# Fitting a nanobody to a PRD domain protein

The target is a PRD domain-containing protein from Lactobacillaceae, possibly one domain of a longer chain. The site is a mostly helical surface that mixes hydrophobic side chains with polar and charged ones.

Target sequence: MEETTEKKLNLLKEMGKLDSDSFEFLVDVDDYFETNYYSNDNEMLLIHLSVAIGRVLDNELVDRMPDEMWKQISGKPEYKIAISVWNDLKFKAPVKFNEDETQYILLHVLNILRRNQND

Starting nanobody, 121 residues: QVQLVESGGGLVQAGGSLRLSCAASGFNLGHGWIRWYRQAPGKEREWVAAILASSRAMYYADSVKGRFTISRDNAKNTVYLQMNSLKPEDTAVYYCNVEDDVIGRGKPDYWGQGTQVTVSA

The two are predicted to dock like this:
């Protein structure tokens, strides 16, 4: 995990906004991308997941992603890979995410997958 | 204290150009989605464009694709919407919206007063 990313997650933990189970999950997510996709810059996904977990624990809803935006995301070639990646990880999560949260999570996963192709 | 300030609207003839700005203060745009919406009189607010704040991921509504460009300036904590080849149907109040993904603000409910864009025929 990048040192600056770890500092931000530890700050959230110290503020009581990220519990130990959630922190462990984020470490597992980071390790997954470092190992399987050679990605060492996963901060956006990890911060998003920490905020999304907080919303679920607080019984708050995320605003629905615009349908036209989602259509563009789900139409990308890497979309099926993004689904497979999230299916490998989601059972480690300390909460269950609804469809609206899952769409934003998949957007962040897709961004990591596409970044390496457009290099 | 989080603040979003839209600017750059105005009156322009069809075919003209405008650049809208969304400046953030009290909040770092480096981790969230910045989205532009617009609302014409008597219509529902519609999505226009989005940018992931720290990457090259950019998305556009079909109605503006090829004419509008979203961009960011990290040094100024500002997102831009460059609008070219403007049409009368682009007339609307334009709003920027930010998902707060770092500490303290969990909702993209920060809608300023927006900036008016009027495109004359």
């Amino acid at each position: 995990m990048e040192e600056t990313t770890e500092k931000k997650l530890n700050l959230l933990k110290e503020m009581g906004k990220l519990d130990s189970d959630s922190f462990e999950f984020l470490v597992d997510v980071d390790d997954y991308f470092e190992t399987n996709y050679y990605s060492n810059d996963n901060e956006m996904l990890l911060i998003h997941l920490s905020v999304a977990i907080g919303r679920v624990l607080d019984n708050e809803l995320v605003d629905r992603m615009p349908d036209e935006m989602w259509k563009q995301i789900s139409g990308k070639p890497e979309y099926k890979i993004a689904i497979s990646v999230w299916n490998d990880l989601k059972f480690k999560a300390p909460v269950k995410f609804n469809e609206d949260e899952t769409q934003y999570i998949l957007l962040h996963v897709l961004n990591i997958l596409r970044r390496n192709q457009n290099d | 204290q989080v603040q979003l300030v839209e600017s750059g609207g105005g009156l322009v003839q069809a075919g003209g150009s405008l650049r809208l700005s969304c400046a953030a203060s009290g909040f770092n745009l480096g981790h969230g989605w910045i989205r532009w919406y617009r609302q014409a009189p008597g219509k529902e607010r519609e999505w226009v464009a989005a940018i992931l704040a720290s990457s090259r991921a950019m998305y556009y509504a079909d109605s503006v694709k090829g004419r509008f460009t979203i961009s960011r300036d990290n040094a100024k904590n500002t997102v831009y919407l460059q609008m070219n080849s403007l049409k009368p149907e682009d007339t609307a109040v334009y709003y920027c919206n930010v998902e707060d993904d770092v500490i303290g603000r969990g909702k993209p409910d920060y809608w300023g007063q927006g900036t008016q864009v009027t495109v004359s025929a």

Every structure and binding change here is a computational prediction, not a measurement. Numbering runs sequentially along each chain, with no antibody scheme.

At the start, the binder's CDR1 loop hydrogen-bonds to target E43, Y104 and H108, while CDR2 covers target M44, M69 and their neighbours. CDR3 reaches target I47, and the framework rests near target P66.

## CDR2 and the middle of CDR3

The first design makes A57→D in CDR2, where the alanine only grazes target N111. The variant is predicted to behave as an improved binder. The aspartate forms a salt bridge with target R114, and binder R105 gains contact with target G54. Pairing an acid with the nearby arginine probably explains the gain, and D57 is carried forward.

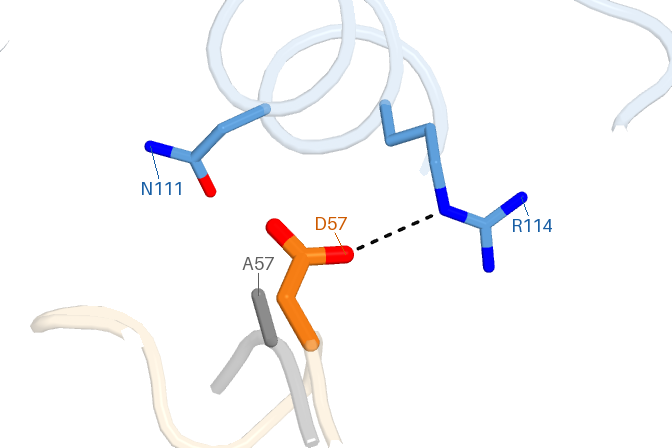
A57→D, with the old side chain in gray, the new one in orange, and target N111 and R114 in blue. Dashes in these pictures mark polar contacts in a single prediction; the text counts only contacts that most of the models share.

Next comes V102→T/R105→E in CDR3. The valine lies against target L12 and I47, while the arginine contacts target K17, V51 and G54 and pairs with D58. Modelled engagement with the target likely fades, so neither substitution stays. The pose shifts, T102 has no stable partner, E105 merely brushes target K17, and binder H31, L52 and Y59 each lose a contact. Reversing a charge near target D58 is a plausible cause, though the more polar threonine may contribute.

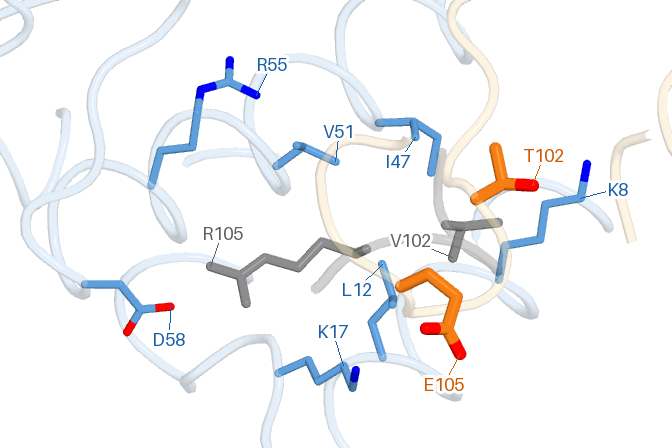
V102→T/R105→E, shown with target residues including L12, K17, I47 and D58.

D57→L/R105→W puts hydrophobic side chains in place of the binder's partners for target R114 and D58. Against the best design so far, the prediction is far worse. No reliable bound arrangement emerges. Losing both salt bridges could be responsible, as could the bulk of tryptophan.

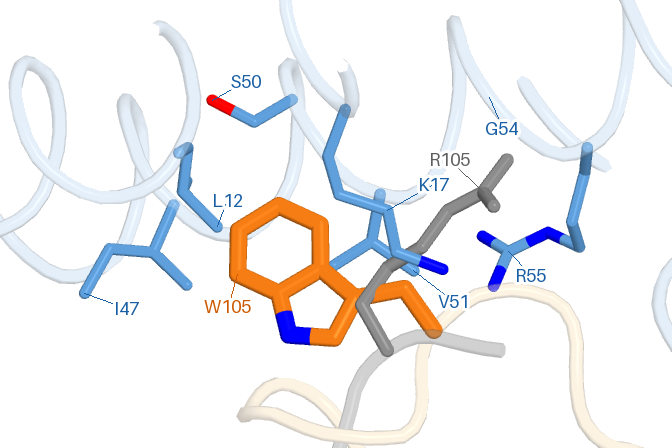
R105→W, shown with target residues including K17, V51, G54 and R55.

Y59→E changes a CDR2 tyrosine that nestles among target M69, Q72, I73 and L107. The model expects binding to fall sharply, and it cannot place the variant with confidence. Glutamate likely suits this largely hydrophobic patch poorly, since it lacks the ring's broad surface and its charge is costly to shield from water.

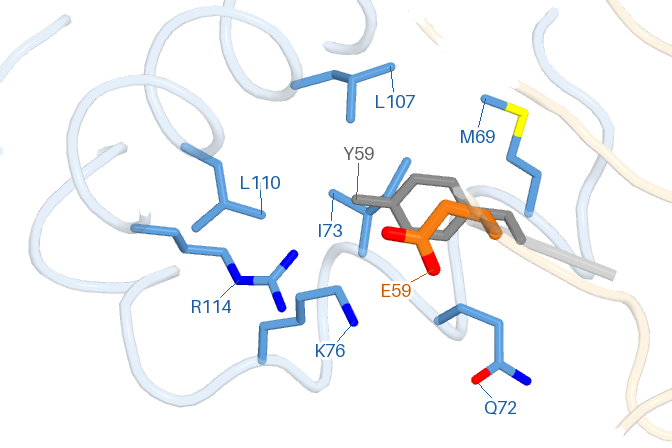
Y59→E beside target M69, Q72, I73 and L107.

## Around target M44, I47 and H48

In E99→D/G104→H, the binder's glutamate lightly touches target H48 and H108, and its glycine has no lasting contact. Once both substitutions are made, the predicted interaction is about the same as in the best design so far, which stays in place. Neither new side chain settles against the target. Binder D100 gains a hydrogen bond and packing with target H48 while binder V102 leaves target I47, changes that may offset each other.

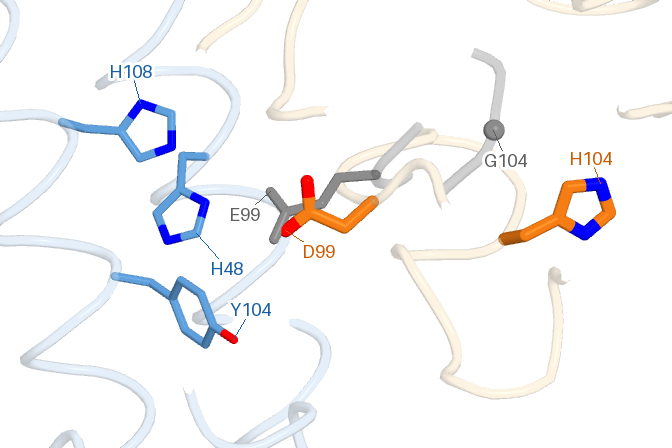
E99→D/G104→H, shown with target H48, Y104 and H108.

Another design brings L52→I/V102→A to the binder. The leucine sits on target M44, L107 and N111, and the valine on target L12 and I47. The computed outcome is essentially no change, and the pair is not kept. Isoleucine retains the leucine's partners, as befits a hydrophobic residue of equal size. Alanine only skims target I47, suggesting that the valine's packing adds little.

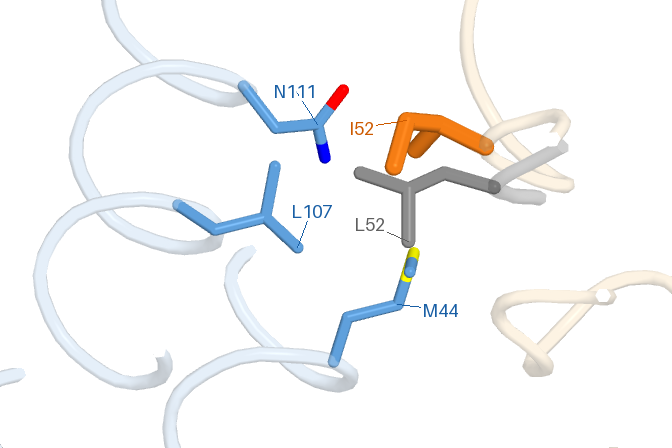
L52→I beside target M44, L107 and N111.

G104→L adds a hydrophobic side chain at the CDR3 glycine, which has no regular target partner. This variant is predicted to behave much like the best design so far and is set aside. Leucine finds no partner either, although binder D100 again hydrogen-bonds to target H48. Position 104 seems too far from the surface to matter much.

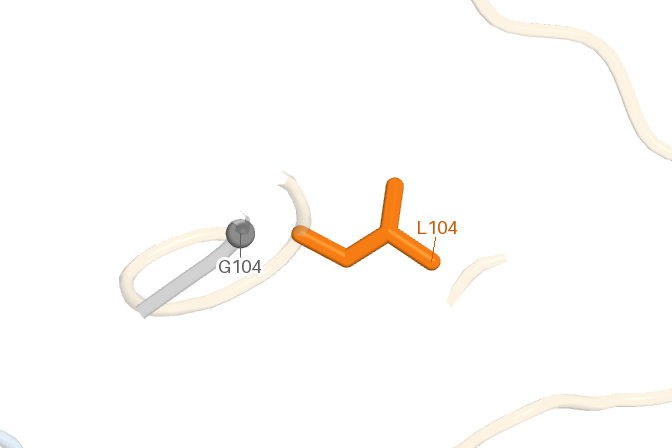
G104→L, with the old binder laid onto the new pose and no target residue close enough to draw.

In CDR1, G32→F replaces a glycine in faint contact with target M44. Predicted engagement likely remains steady, so glycine stays. The ring only brushes target M44 and I47, and binder R105 loses contact with target G54. The added bulk apparently buries too little surface to help.

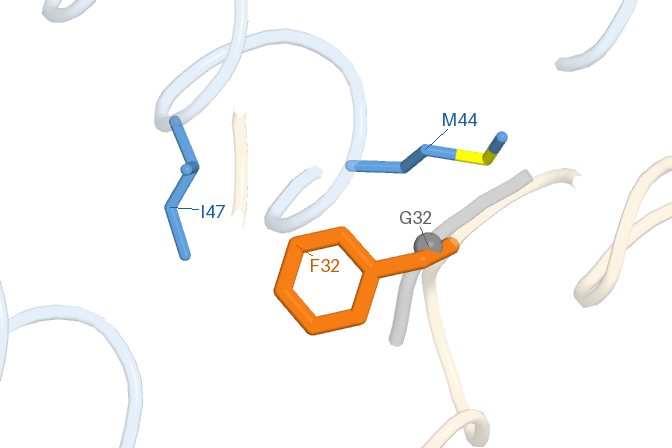
G32→F beside target M44 and I47.

## CDR2 and the patch around target M69

A53→L/Y59→G enlarges a binder alanine that grazes target M44 and removes the ring lying on target M69, Q72, I73 and L107. The design is computed to be far worse than the best so far, with no dependable pose. Glycine would leave the patch uncovered, though crowding by the leucine cannot be excluded.

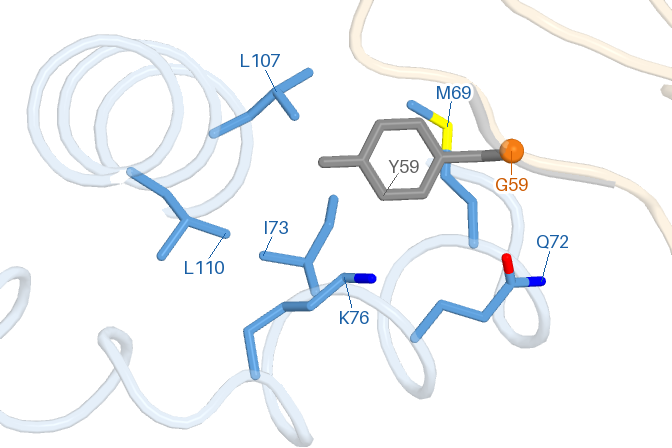
Y59→G, laid onto the earlier design's pose, near target M69, Q72, I73 and L107.

Y59→N offers that same target patch a small, neutral amide in place of the ring. Binding is expected to drop steeply, and the binder's placement is again uncertain. Because asparagine is uncharged, charge alone probably does not explain the glutamate result. Loss of the ring fits both.

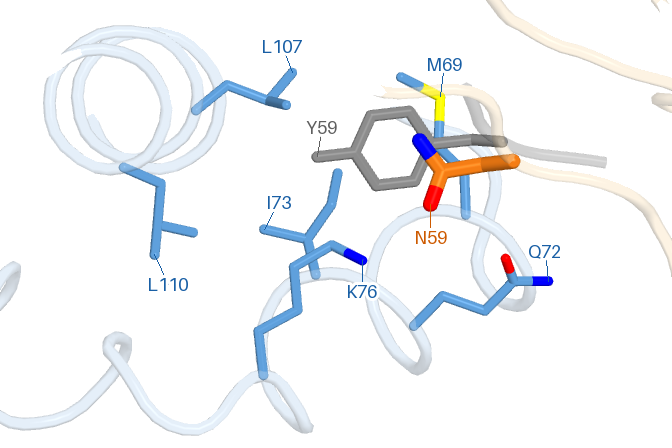
Y59→N beside target M69, Q72, I73 and L107.

Y59→Q/D101→G puts a longer amide at the tyrosine's patch and removes a CDR3 aspartate that skims target I47 and V51. With these substitutions, the modelled interaction is severely undermined, leaving no trustworthy contacts to inspect. Extra length does not appear to replace a flat aromatic face, although the glycine may also loosen CDR3. The best design so far still carries only A57→D.

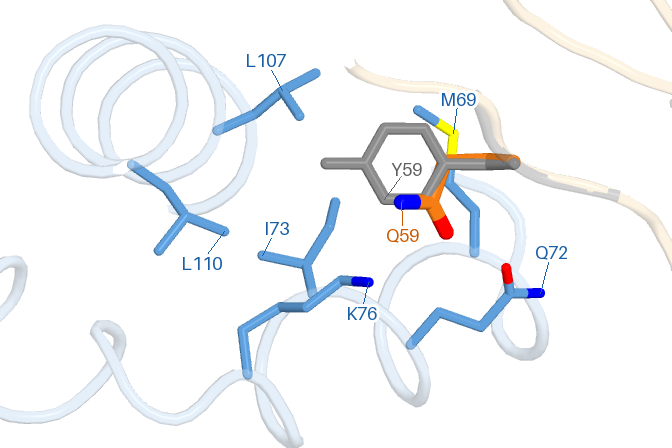
Y59→Q, laid onto the earlier design's pose, near target M69, Q72, I73 and L107.

## The surface around target Y104 and H48

W33→I/E99→L changes CDR1 and CDR3 together. In the best design so far, the tryptophan rests on target Y104, and the glutamate just reaches target H48 and H108. The predicted outcome is an improvement, and both substitutions are carried forward.

I33 fits against target Y104, L107 and H108, and L99 against target V62 and Y104. Elsewhere, binder R35 gains a salt bridge with target D63, while binder D57 and D100 gain hydrogen bonds to target N111 and H48, respectively. The two aliphatic side chains plausibly match this hydrophobic surface better than a bulky ring and an acid, letting nearby polar groups meet. Neither is tested alone, so the credit belongs to the pair.

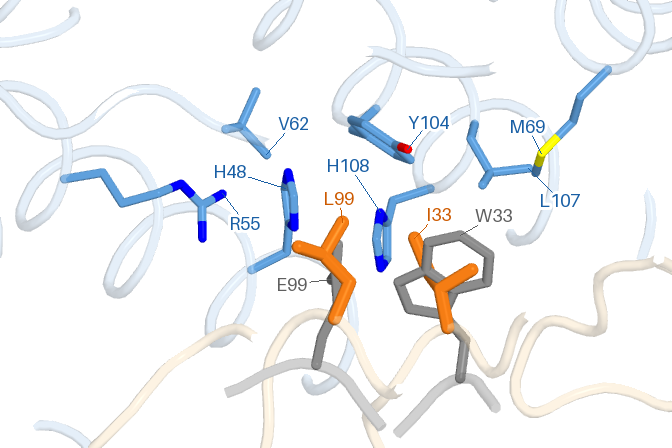
W33→I/E99→L among target residues including V62, Y104, L107 and H108.

V102→G strips the side chain from a CDR3 valine that, in this updated design, has no persistent target contact. Engagement likely holds steady in the model, and valine is retained. The glycine grazes target I47. Binder S54 gains a hydrogen bond to target N111, and binder D100 and R105 meet target V51 and L57, respectively, but the R35 salt bridge to the target disappears. As with alanine, the valine looks dispensable.

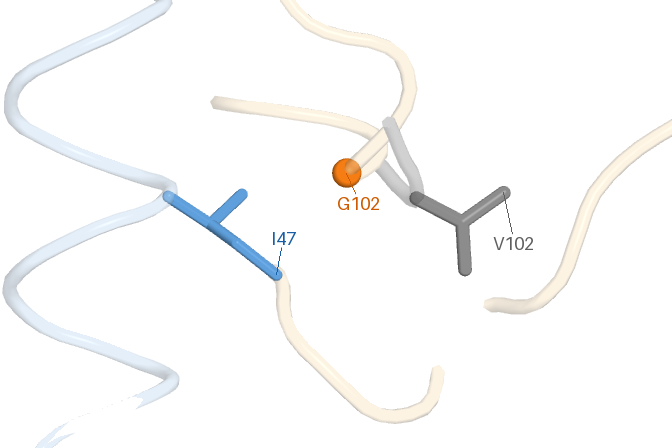
V102→G beside target I47.

Y59→K/D100→F replaces the tyrosine on the target's M69 patch and an aspartate that now hydrogen-bonds to target H48 and pairs with target R55. Compared with the best design so far, predicted binding is far worse, and no convincing pose is found. This fits the other replacements of Y59, so it cannot show how much losing D100 costs by itself.

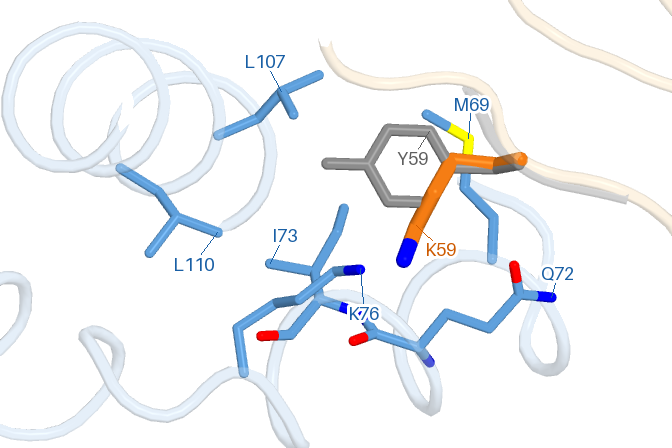
Y59→K, laid onto the earlier design's pose, near target M69, Q72, I73 and L107.

## The flanks near target D58 and R114

P108→Y replaces a CDR3 proline that makes no consistent contact with the target. The model expects binding to hold, and the substitution is not adopted. The tyrosine lies against target V51, R55 and E60 and hydrogen-bonds to target D58, while binder R35 loses its salt bridge with target D63. The gain and loss may cancel, a reminder that new contacts need not make a better design.

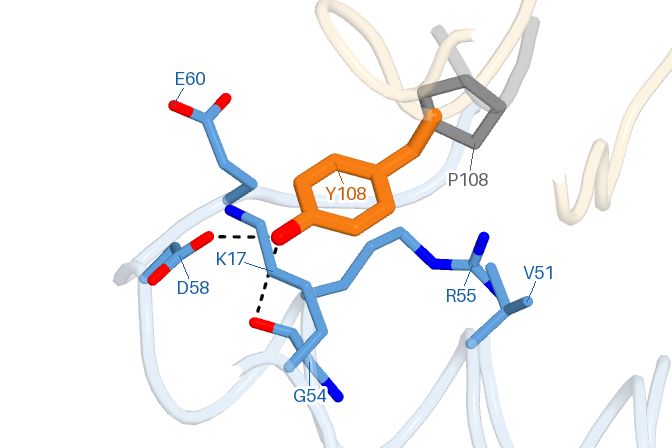
P108→Y among target residues including V51, R55, D58 and E60.

A50→G/D57→G removes two CDR2 side chains. The alanine touches target M69, and the aspartate hydrogen-bonds to target N111 and pairs with target R114. The computed result is a decline in binding, so neither substitution stays. G50 loses its hold on the target and G57 only brushes target N111, although binder R56 picks up target R115. The missing salt bridge is a likely factor, given the A57→D result, but lost packing and a more flexible backbone may add to it.

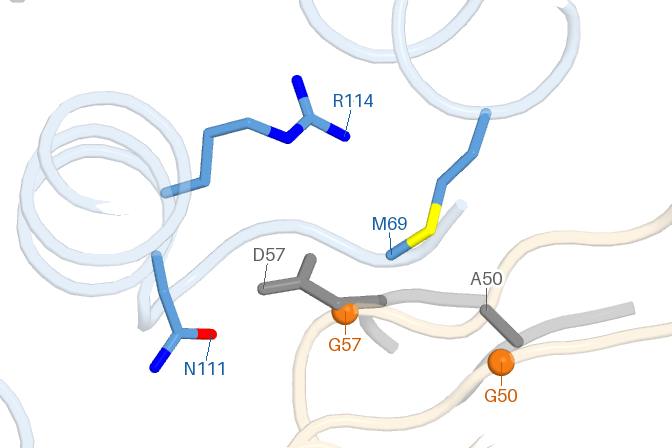
A50→G/D57→G beside target M69, N111 and R114.

## The interface as a whole

The best design overall carries W33→I/A57→D/E99→L. It is predicted to bind far better than the starting nanobody, with moderate confidence in the modelled interface.

Final sequence: QVQLVESGGGLVQAGGSLRLSCAASGFNLGHGIIRWYRQAPGKEREWVAAILASSRDMYYADSVKGRFTISRDNAKNTVYLQMNSLKPEDTAVYYCNVLDDVIGRGKPDYWGQGTQVTVSA

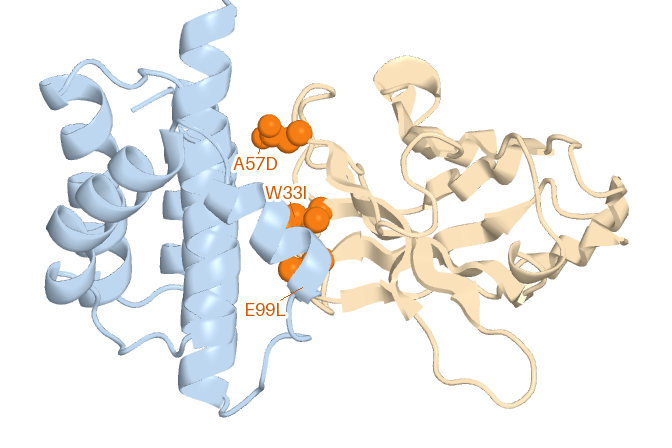
The final complex, with the target in pale blue, the binder in pale orange, and side chains that differ from the start as orange spheres.

The predictions favor a binder that covers this target's hydrophobic patches and matches the charges beside them. That means tyrosine at binder position 59, over target M69, I73 and L107, although other aromatic residues are untested there. It also means the aliphatic pair I33 and L99 around target Y104, and aspartate at 57 facing target R114 and N111. At binder position 52, leucine and isoleucine appear to serve equally well. Binder H31, R35, W47, A50 and D100 supply further modelled contacts whose individual worth is not isolated.

The predictions argue most strongly against giving up the ring at 59 for a small, amide or charged residue. They also disfavor the combinations that remove the binder's charge at 57 or remove or reverse it at 105. Added bulk at binder positions 32, 104 or 108, or a smaller side chain at 102, brings no clear predicted benefit.